# Side-chain swaps in a minibinder against an isochorismatase family protein

The target was a bacterial protein of the isochorismatase family, or possibly one domain of it. Its site ran along an exposed strand and took in neighboring loops and the C-terminal tail. Every structure and outcome here came from a prediction model, with nothing measured in a lab.

Target sequence: MSTPLWFAVVANRVSRHAHARLDGHLRERGVRRLAICGVMSEMCVAAARGALARGYGVVLPHTAHATYCVPAGPGPSRAVPAALAARVAEWPLGDDVEVVADPDAVPFRPR

Starting binder, 85 residues: MTDAELVRLMEEIVERHGDAAQAAKDLIKALRAYLLERRPPPPDPERFIRIPRSVLRALDRVAEELEDMYIVFNPRGGALEIVDD

Modelled complex:
Amino acid sequence: MSTPLWFAVVANRVSRHAHARLDGHLRERGVRRLAICGVMSEMCVAAARGALARGYGVVLPHTAHATYCVPAGPGPSRAVPAALAARVAEWPLGDDVEVVADPDAVPFRPR
Amino acid sequence: MTDAELVRLMEEIVERHGDAAQAAKDLIKALRAYLLERRPPPPDPERFIRIPRSVLRALDRVAEELEDMYIVFNPRGGALEIVDD
């Protein structure tokens, strides 16, 4: 009678055990790739890295994540506008994640 | 868009589409619009998006029609709460 949970919330780091339960559900369903979206961009990148470490492929639609402006930091650092911060967050993923322009470019395939 | 309105839009997407790949893309677009139409709130560990079990079952049916990909939604500081309907 348990209800499967396909729609996952990638919480901040205080909910790390939720990732293990999600992993079990996804493997039971034969899922091999994740399309990740949400807020904040930095947390979506963290979720992408966790998924990669567990052997999933990851697709990240550039327009489906967002973050806040990063305030000025120490020294001569300057604030970073939110759109730029979102781009910088995804950039270090390099070739490890398929970053696509928008949701229409996500390669969902019917069985 | 309110959380309840998002859930209804998700229900409409999964029920009216005969094409699971298009439904999945439309689900991502709905989540994007929900995020973009609202200023992200301050972190609130007690904020939840309340999802009826019937919606989760419908999402599961869409996922079963797709080859090997699932959508992960990260709504910032919140969690999903499953409610009986």
């Amino acid at each position: 009678m348990s209800t499967p949970l396909w729609f996952a919330v990638v919480a901040n780091r205080v909910s790390r055990h939720a990732h293990a339960r999600l992993d079990g559900h996804l493997r039971e369903r034969g899922v091999r790739r994740l399309a990740i979206c949400g807020v904040m961009s930095e947390m979506c990148v963290a979720a992408a890295r966790g998924a990669l470490a567990r052997g999933y492929g990851v697709v990240l639609p550039h327009t489906a994540h967002a973050t806040y402006c990063v305030p000025a930091g120490p020294g001569p650092s300057r604030a970073v506008p939110a759109a730029l911060a979102a781009r910088v967050a995804e950039w270090p993923l390099g070739d490890d994640v398929e970053v696509v322009a928008d949701p229409d470019a996500v390669p969902f395939r019917p069985r | 868009m309110t959380d309840a309105e998002l859930v209804r839009l998700m229900e409409e997407i999964v029920e009216r589409h005969g094409d699971a790949a298009q439904a999945a893309k439309d689900l991502i677009k709905a989540l994007r619009a929900y995020l973009l139409e609202r200023r992200p709130p301050p972190p609130d560990p007690e904020r939840f998006i309340r999802i009826p079990r019937s919606v989760l079952r419908a999402l599961d049916r869409v996922a079963e029609e797709l080859e090997d990909m699932y959508i992960v939604f990260n709504p910032r500081g919140g969690a999903l709460e499953i409610v009986d309907d």

In the starting model, the binder's second strand (Met69 to Asn74) paired with the target's strand (Arg33 to Cys37). Its second helix lay against target Pro103, Asp104 and Phe108, and its third near target Trp6 and Arg29. Each design made one swap in the running best and was compared with it.

## Tryptophan in place of Pro40

Binder Pro40, in a loop, packed against target Tyr68. The calculation favored tryptophan, and this design became the running best. The indole kept that contact and reached target Val39 and Ala66, probably covering nonpolar surface that proline could not span.

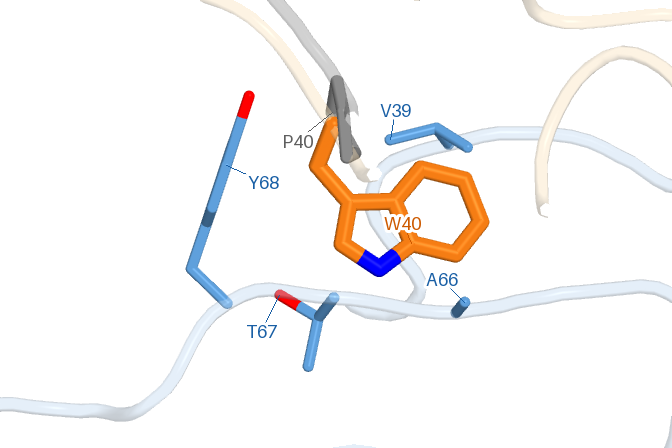
Tryptophan in place of Pro40 near target Val39, Ala66 and Tyr68, with the old side chain gray, the new one orange and target residues blue. Throughout, dashed lines are the polar contacts of just the one model drawn; the description keeps to bonds found in a majority of the models.

## Tryptophan in place of Asp68

Just before the pairing strand, binder Asp68 made backbone hydrogen bonds with target Arg32 and Arg33 and a salt bridge with the former. The swap was disfavored and dropped. No reliable pose emerged, perhaps because a neutral ring could not replace a carboxylate beside these arginines.

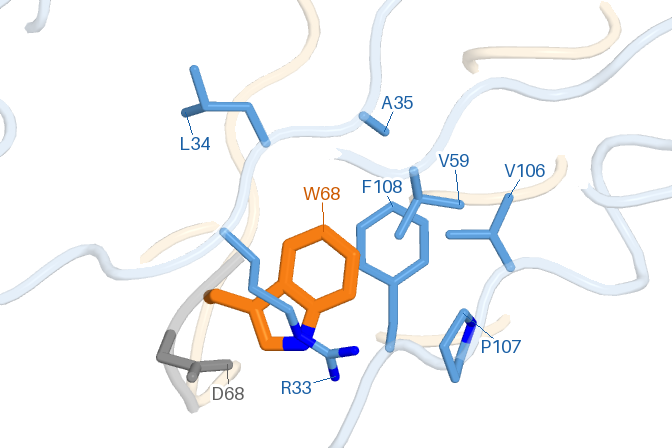
Tryptophan in place of Asp68, with target Arg33, Val59 and Phe108.

## Isoleucine in place of Phe73

Binder Phe73, in the pairing strand, rested on target Cys37 and Gly38 and made backbone hydrogen bonds with target Ala8 and Val10. The calculation was indifferent, so phenylalanine stayed. Isoleucine only grazed target Phe7, Val10 and Cys37, suggesting that the ring's contacts were dispensable.

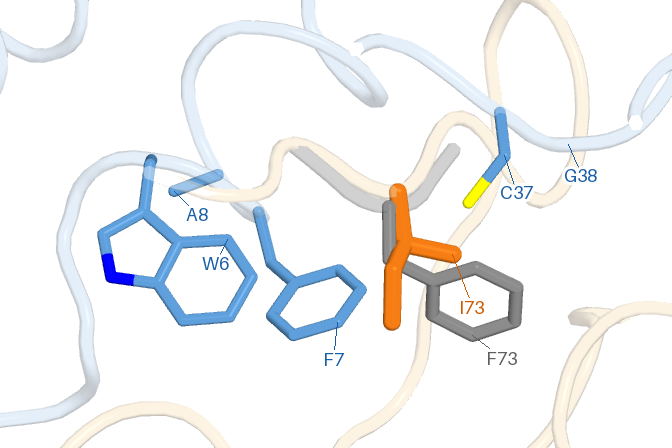
Isoleucine in place of Phe73, with target Phe7, Ala8, Cys37 and Gly38.

## Glutamine in place of Arg76

In the loop after the strand, binder Arg76 lay against target Val39 and Tyr68. Glutamine was favored and carried forward. It packed on target Val39 and Met40 and made a backbone hydrogen bond with Val39. A shorter, neutral side chain may have let the loop settle, though arginine had made the same contacts in the starting model.

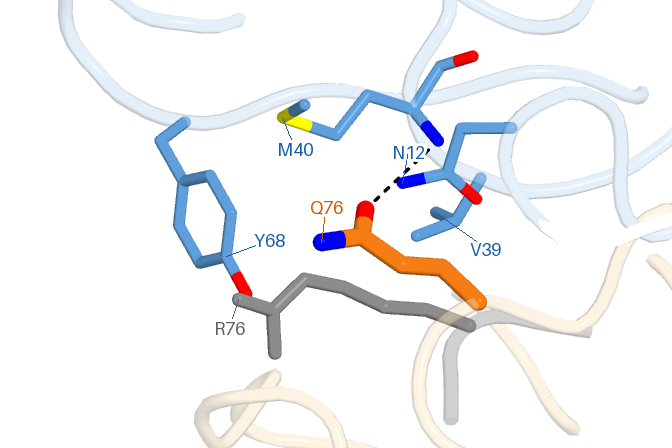
Glutamine in place of Arg76, with target Val39, Met40 and Tyr68.

## Aspartate in place of Tyr70

Binder Tyr70 packed on target Leu26, Arg29 and Val31 and hydrogen-bonded to Arg29, while its backbone paired with target Arg33 and Ala35. The calculation strongly disfavored aspartate, and tyrosine stayed. The model could not place the binder with confidence. A small, charged residue probably suited neither the nonpolar patch nor the strand.

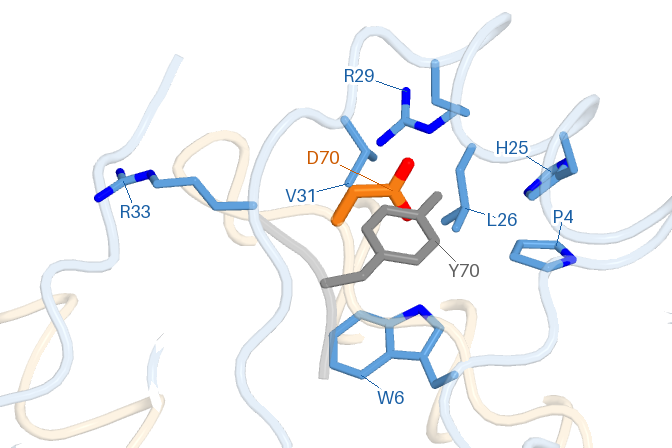
Aspartate in place of Tyr70, laid onto the earlier pose, with target Leu26, Arg29 and Val31.

## Glutamate in place of Lys25

From the second helix, binder Lys25 packed on target Asp104 and Phe108 and hydrogen-bonded to the Asp104 backbone. Reversing the charge was heavily disfavored, so lysine was kept. The pose became uncertain, plausibly because glutamate could not donate that bond and put a negative charge beside the target's aspartate.

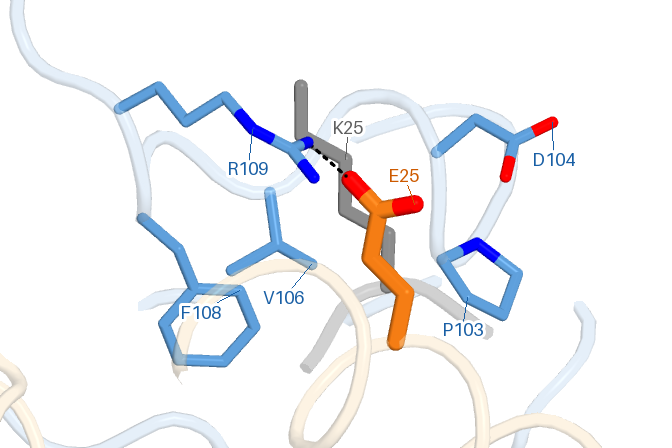
Glutamate in place of Lys25, with target Pro103, Asp104 and Phe108.

## Threonine in place of Asp60

Binder Asp60, in the third helix, touched target Pro4. Threonine was disfavored and set aside. It merely brushed target Trp6, and binder Met69 lost contact with target Val106. These small changes explained little, though threonine's branched side chain generally suits helices poorly.

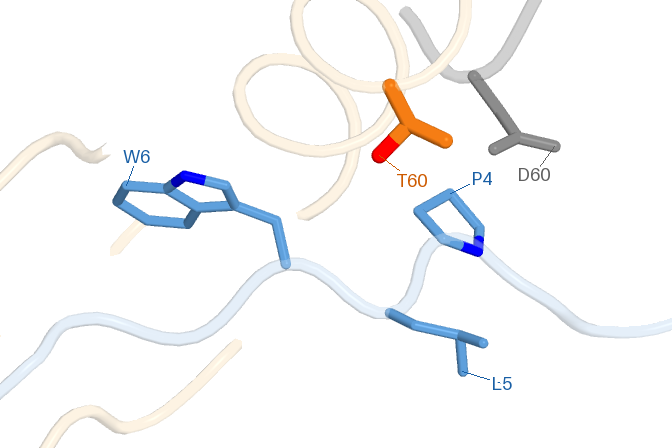
Threonine in place of Asp60, with target Pro4, Leu5 and Trp6.

## Tryptophan in place of Tyr70

Binder Tyr70 still lay against target Leu26, Arg29 and Val31, with a hydrogen bond to the arginine. Tryptophan was favored by the calculation and joined the running best. It preserved the strand pairing and packed on target Trp6 and Val31, without the bond to Arg29. Taken with the aspartate result, this suggested that aromatic bulk mattered more than polar contact.

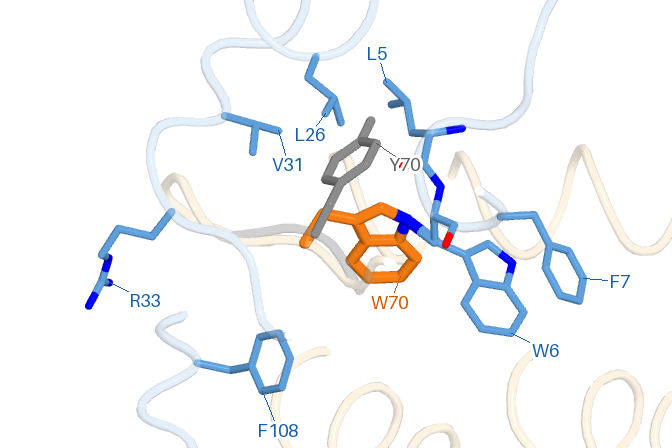
Tryptophan in place of Tyr70, with target Trp6, Leu26 and Val31.

## Tyrosine in place of Met69

At the start of the strand, binder Met69 nestled among target Arg33, Pro107 and Phe108. Tyrosine was strongly disfavored and went no further. It kept those neighbors and added target Val59, but binder Pro41 lost its hydrogen bond to target Tyr68 and binder Gln76 lost its packing on target Val39. The rigid ring may have fitted only by unsettling the rest of the interface.

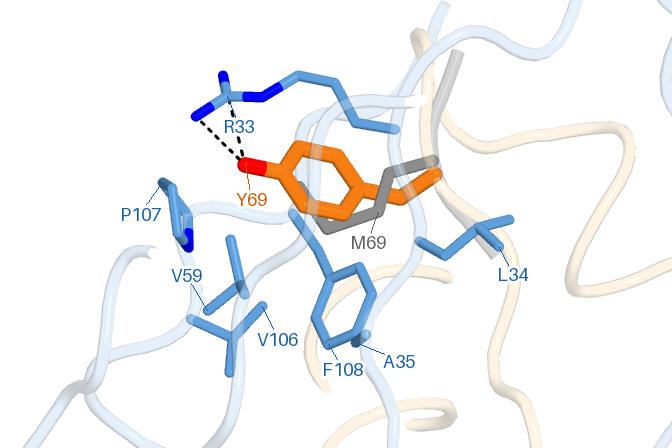
Tyrosine in place of Met69, with target Arg33, Val59, Pro107 and Phe108.

## Asparagine in place of Val72

In mid-strand, binder Val72 packed on target Ala8, Leu34 and Ile36, and its backbone paired with target Ala35 and Cys37. The calculation disfavored asparagine by a wide margin, and valine remained. There was no dependable pose. The swap probably put an unsatisfied amide among nonpolar residues and made the strand less stable.

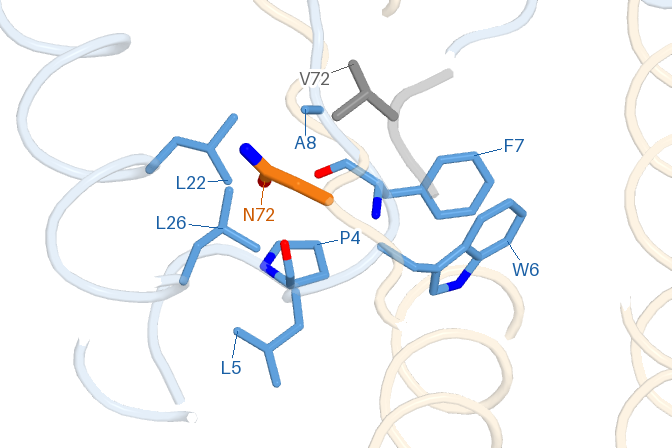
Asparagine in place of Val72, laid onto the earlier pose, with target Phe7, Ala8 and Leu26.

## Alanine in place of Asp68

In the running best, binder Asp68 made its salt bridge with target Arg33, packed on target Arg32 and had backbone bonds to both. Alanine was sharply disfavored and discarded. It made only glancing contact with target Trp6, Val31 and Arg33. Since both a large and a small neutral residue fared worse, the missing charge was the likely cause.

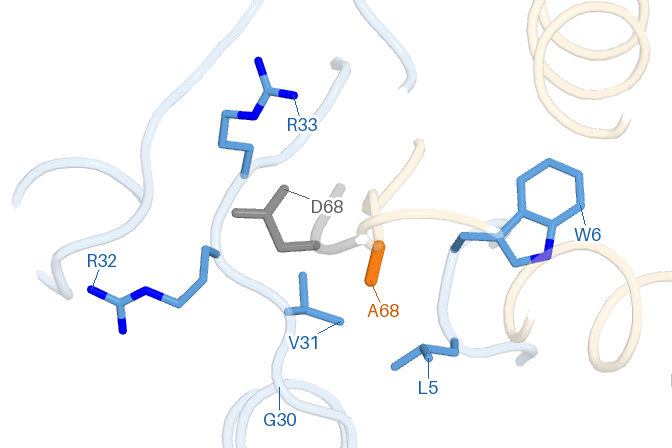
Alanine in place of Asp68, with target Val31, Arg32 and Arg33.

## Asparagine in place of Ala24

Binder Ala24, in the second helix, sat against target Phe108. This swap was strongly disfavored, leaving the running best unchanged. The model found no convincing pose, perhaps because a larger, polar side chain crowded the ring where a methyl group had fitted.

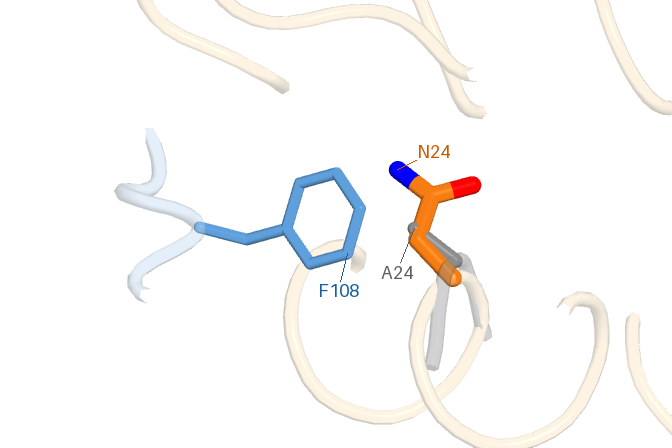
Asparagine in place of Ala24, with target Phe108.

## Leucine in place of Ala58

Binder Ala58, in the third helix, had no consistent contact with the target. The calculation favored leucine, which was carried forward. It had no consistent contact either, but the pose shifted: binder Ala21 gained packing on target Arg109 and binder Pro41 on target Tyr68, while binder Leu31 left target Cys37. The effect was presumably indirect, perhaps through packing within the binder.

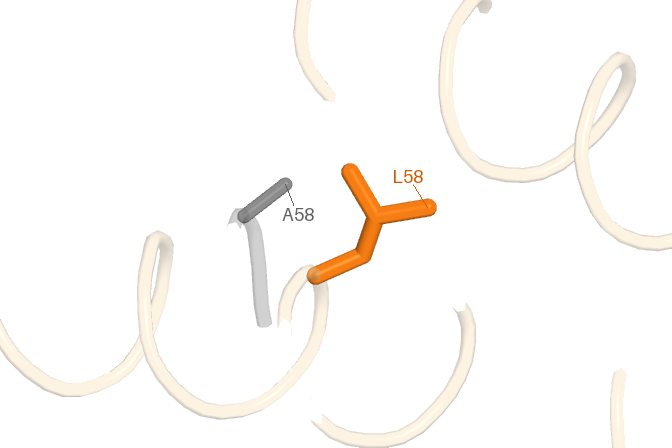
Leucine in place of Ala58, with the old binder laid onto the new pose and no target residue close enough to draw.

## Alanine in place of Leu66

In the loop leading into the strand, binder Leu66 packed on target Phe108. Shortening it was heavily disfavored, and leucine was retained. The binder's placement became unreliable, probably because alanine left part of that ring uncovered.

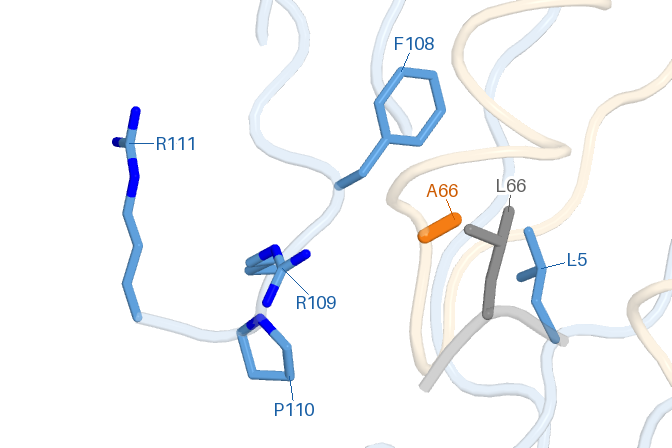
Alanine in place of Leu66, with target Phe108, Arg109 and Pro110.

## Glutamine in place of Met69

Binder Met69 now contacted target Arg33, Leu34, Ala35, Val106, Pro107 and Phe108. Glutamine was strongly disfavored by the calculation and was not kept. It hydrogen-bonded to the backbone of target Pro107 and Arg109 but packed only on Arg33 and Phe108. Together with the tyrosine result, this pointed to a pocket suited to a flexible, nonpolar side chain.

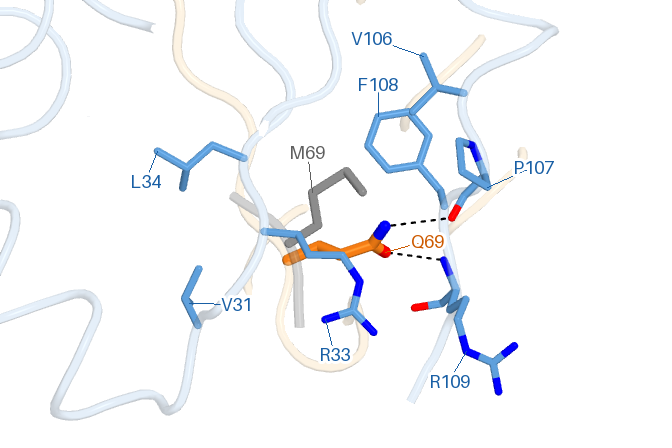
Glutamine in place of Met69, with target Arg33, Leu34, Pro107 and Phe108.

## Phenylalanine in place of Gln76

Binder Gln76 made backbone hydrogen bonds with target Val39 and Met40 and packed on target Met43. The calculation disfavored phenylalanine, so glutamine stayed. The new residue kept the Val39 bond and lay against target Val39 and Tyr68, while binder Trp40 lost its packing on target Val39 and Ala66. Like arginine before it, the ring reached Tyr68 and may have competed with Trp40 for room.

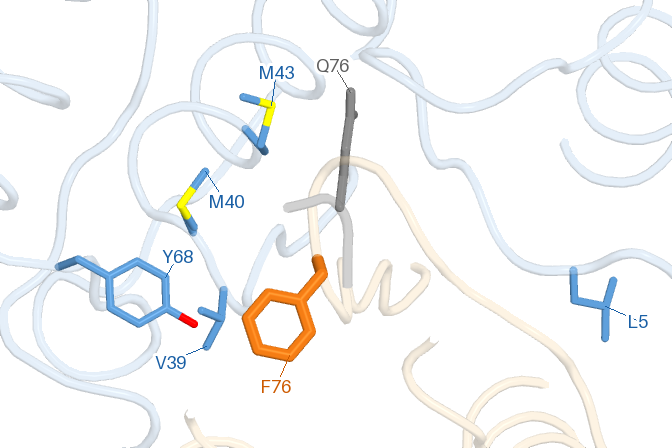
Phenylalanine in place of Gln76, with target Val39, Met40, Met43 and Tyr68.

## What this target wants from a binder

The best design overall carried Trp40, Leu58, Trp70 and Gln76. The calculation strongly favored it over the start and modelled its interface with confidence.

Final binder: MTDAELVRLMEEIVERHGDAAQAAKDLIKALRAYLLERRWPPPDPERFIRIPRSVLRLLDRVAEELEDMWIVFNPQGGALEIVDD

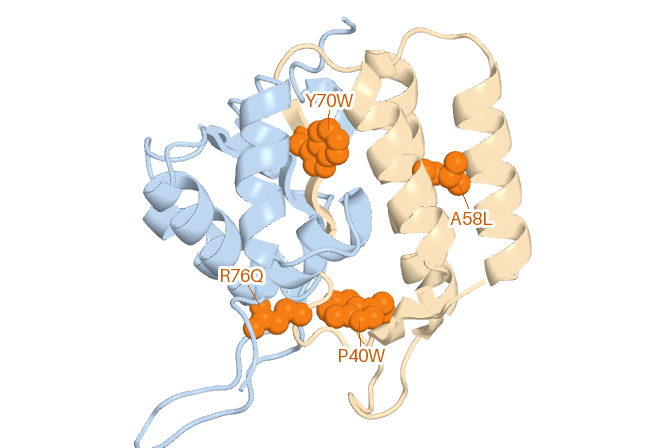
The final complex, with the target pale blue, the binder pale orange and the side chains that differ from the start as orange spheres.

The predictions favored a binder strand paired with target Arg33 to Cys37 and anchored by nonpolar side chains. They preferred flexible methionine at binder position 69, a large aromatic at 70 against target Leu26 and Val31, and valine at 72 against target Leu34 and Ile36. Position 73 tolerated either phenylalanine or isoleucine.

Around target Phe108, they favored a small residue at binder position 24 and leucine's bulk at 66. Complementary charges also appeared to matter, with binder Lys25 beside target Asp104 and binder Asp68 beside target Arg32 and Arg33. Near target Val39 and Tyr68, the preferred combination was tryptophan at binder position 40 and neutral glutamine at 76. Away from direct contact, leucine was preferred to alanine at 58.

The swaps to avoid, by these predictions, were polar replacements at binder positions 24, 69, 70 and 72, aromatic rings at 69 or 76, alanine at 66, threonine at 60, and loss or reversal of the charges at 25 and 68 as tried here.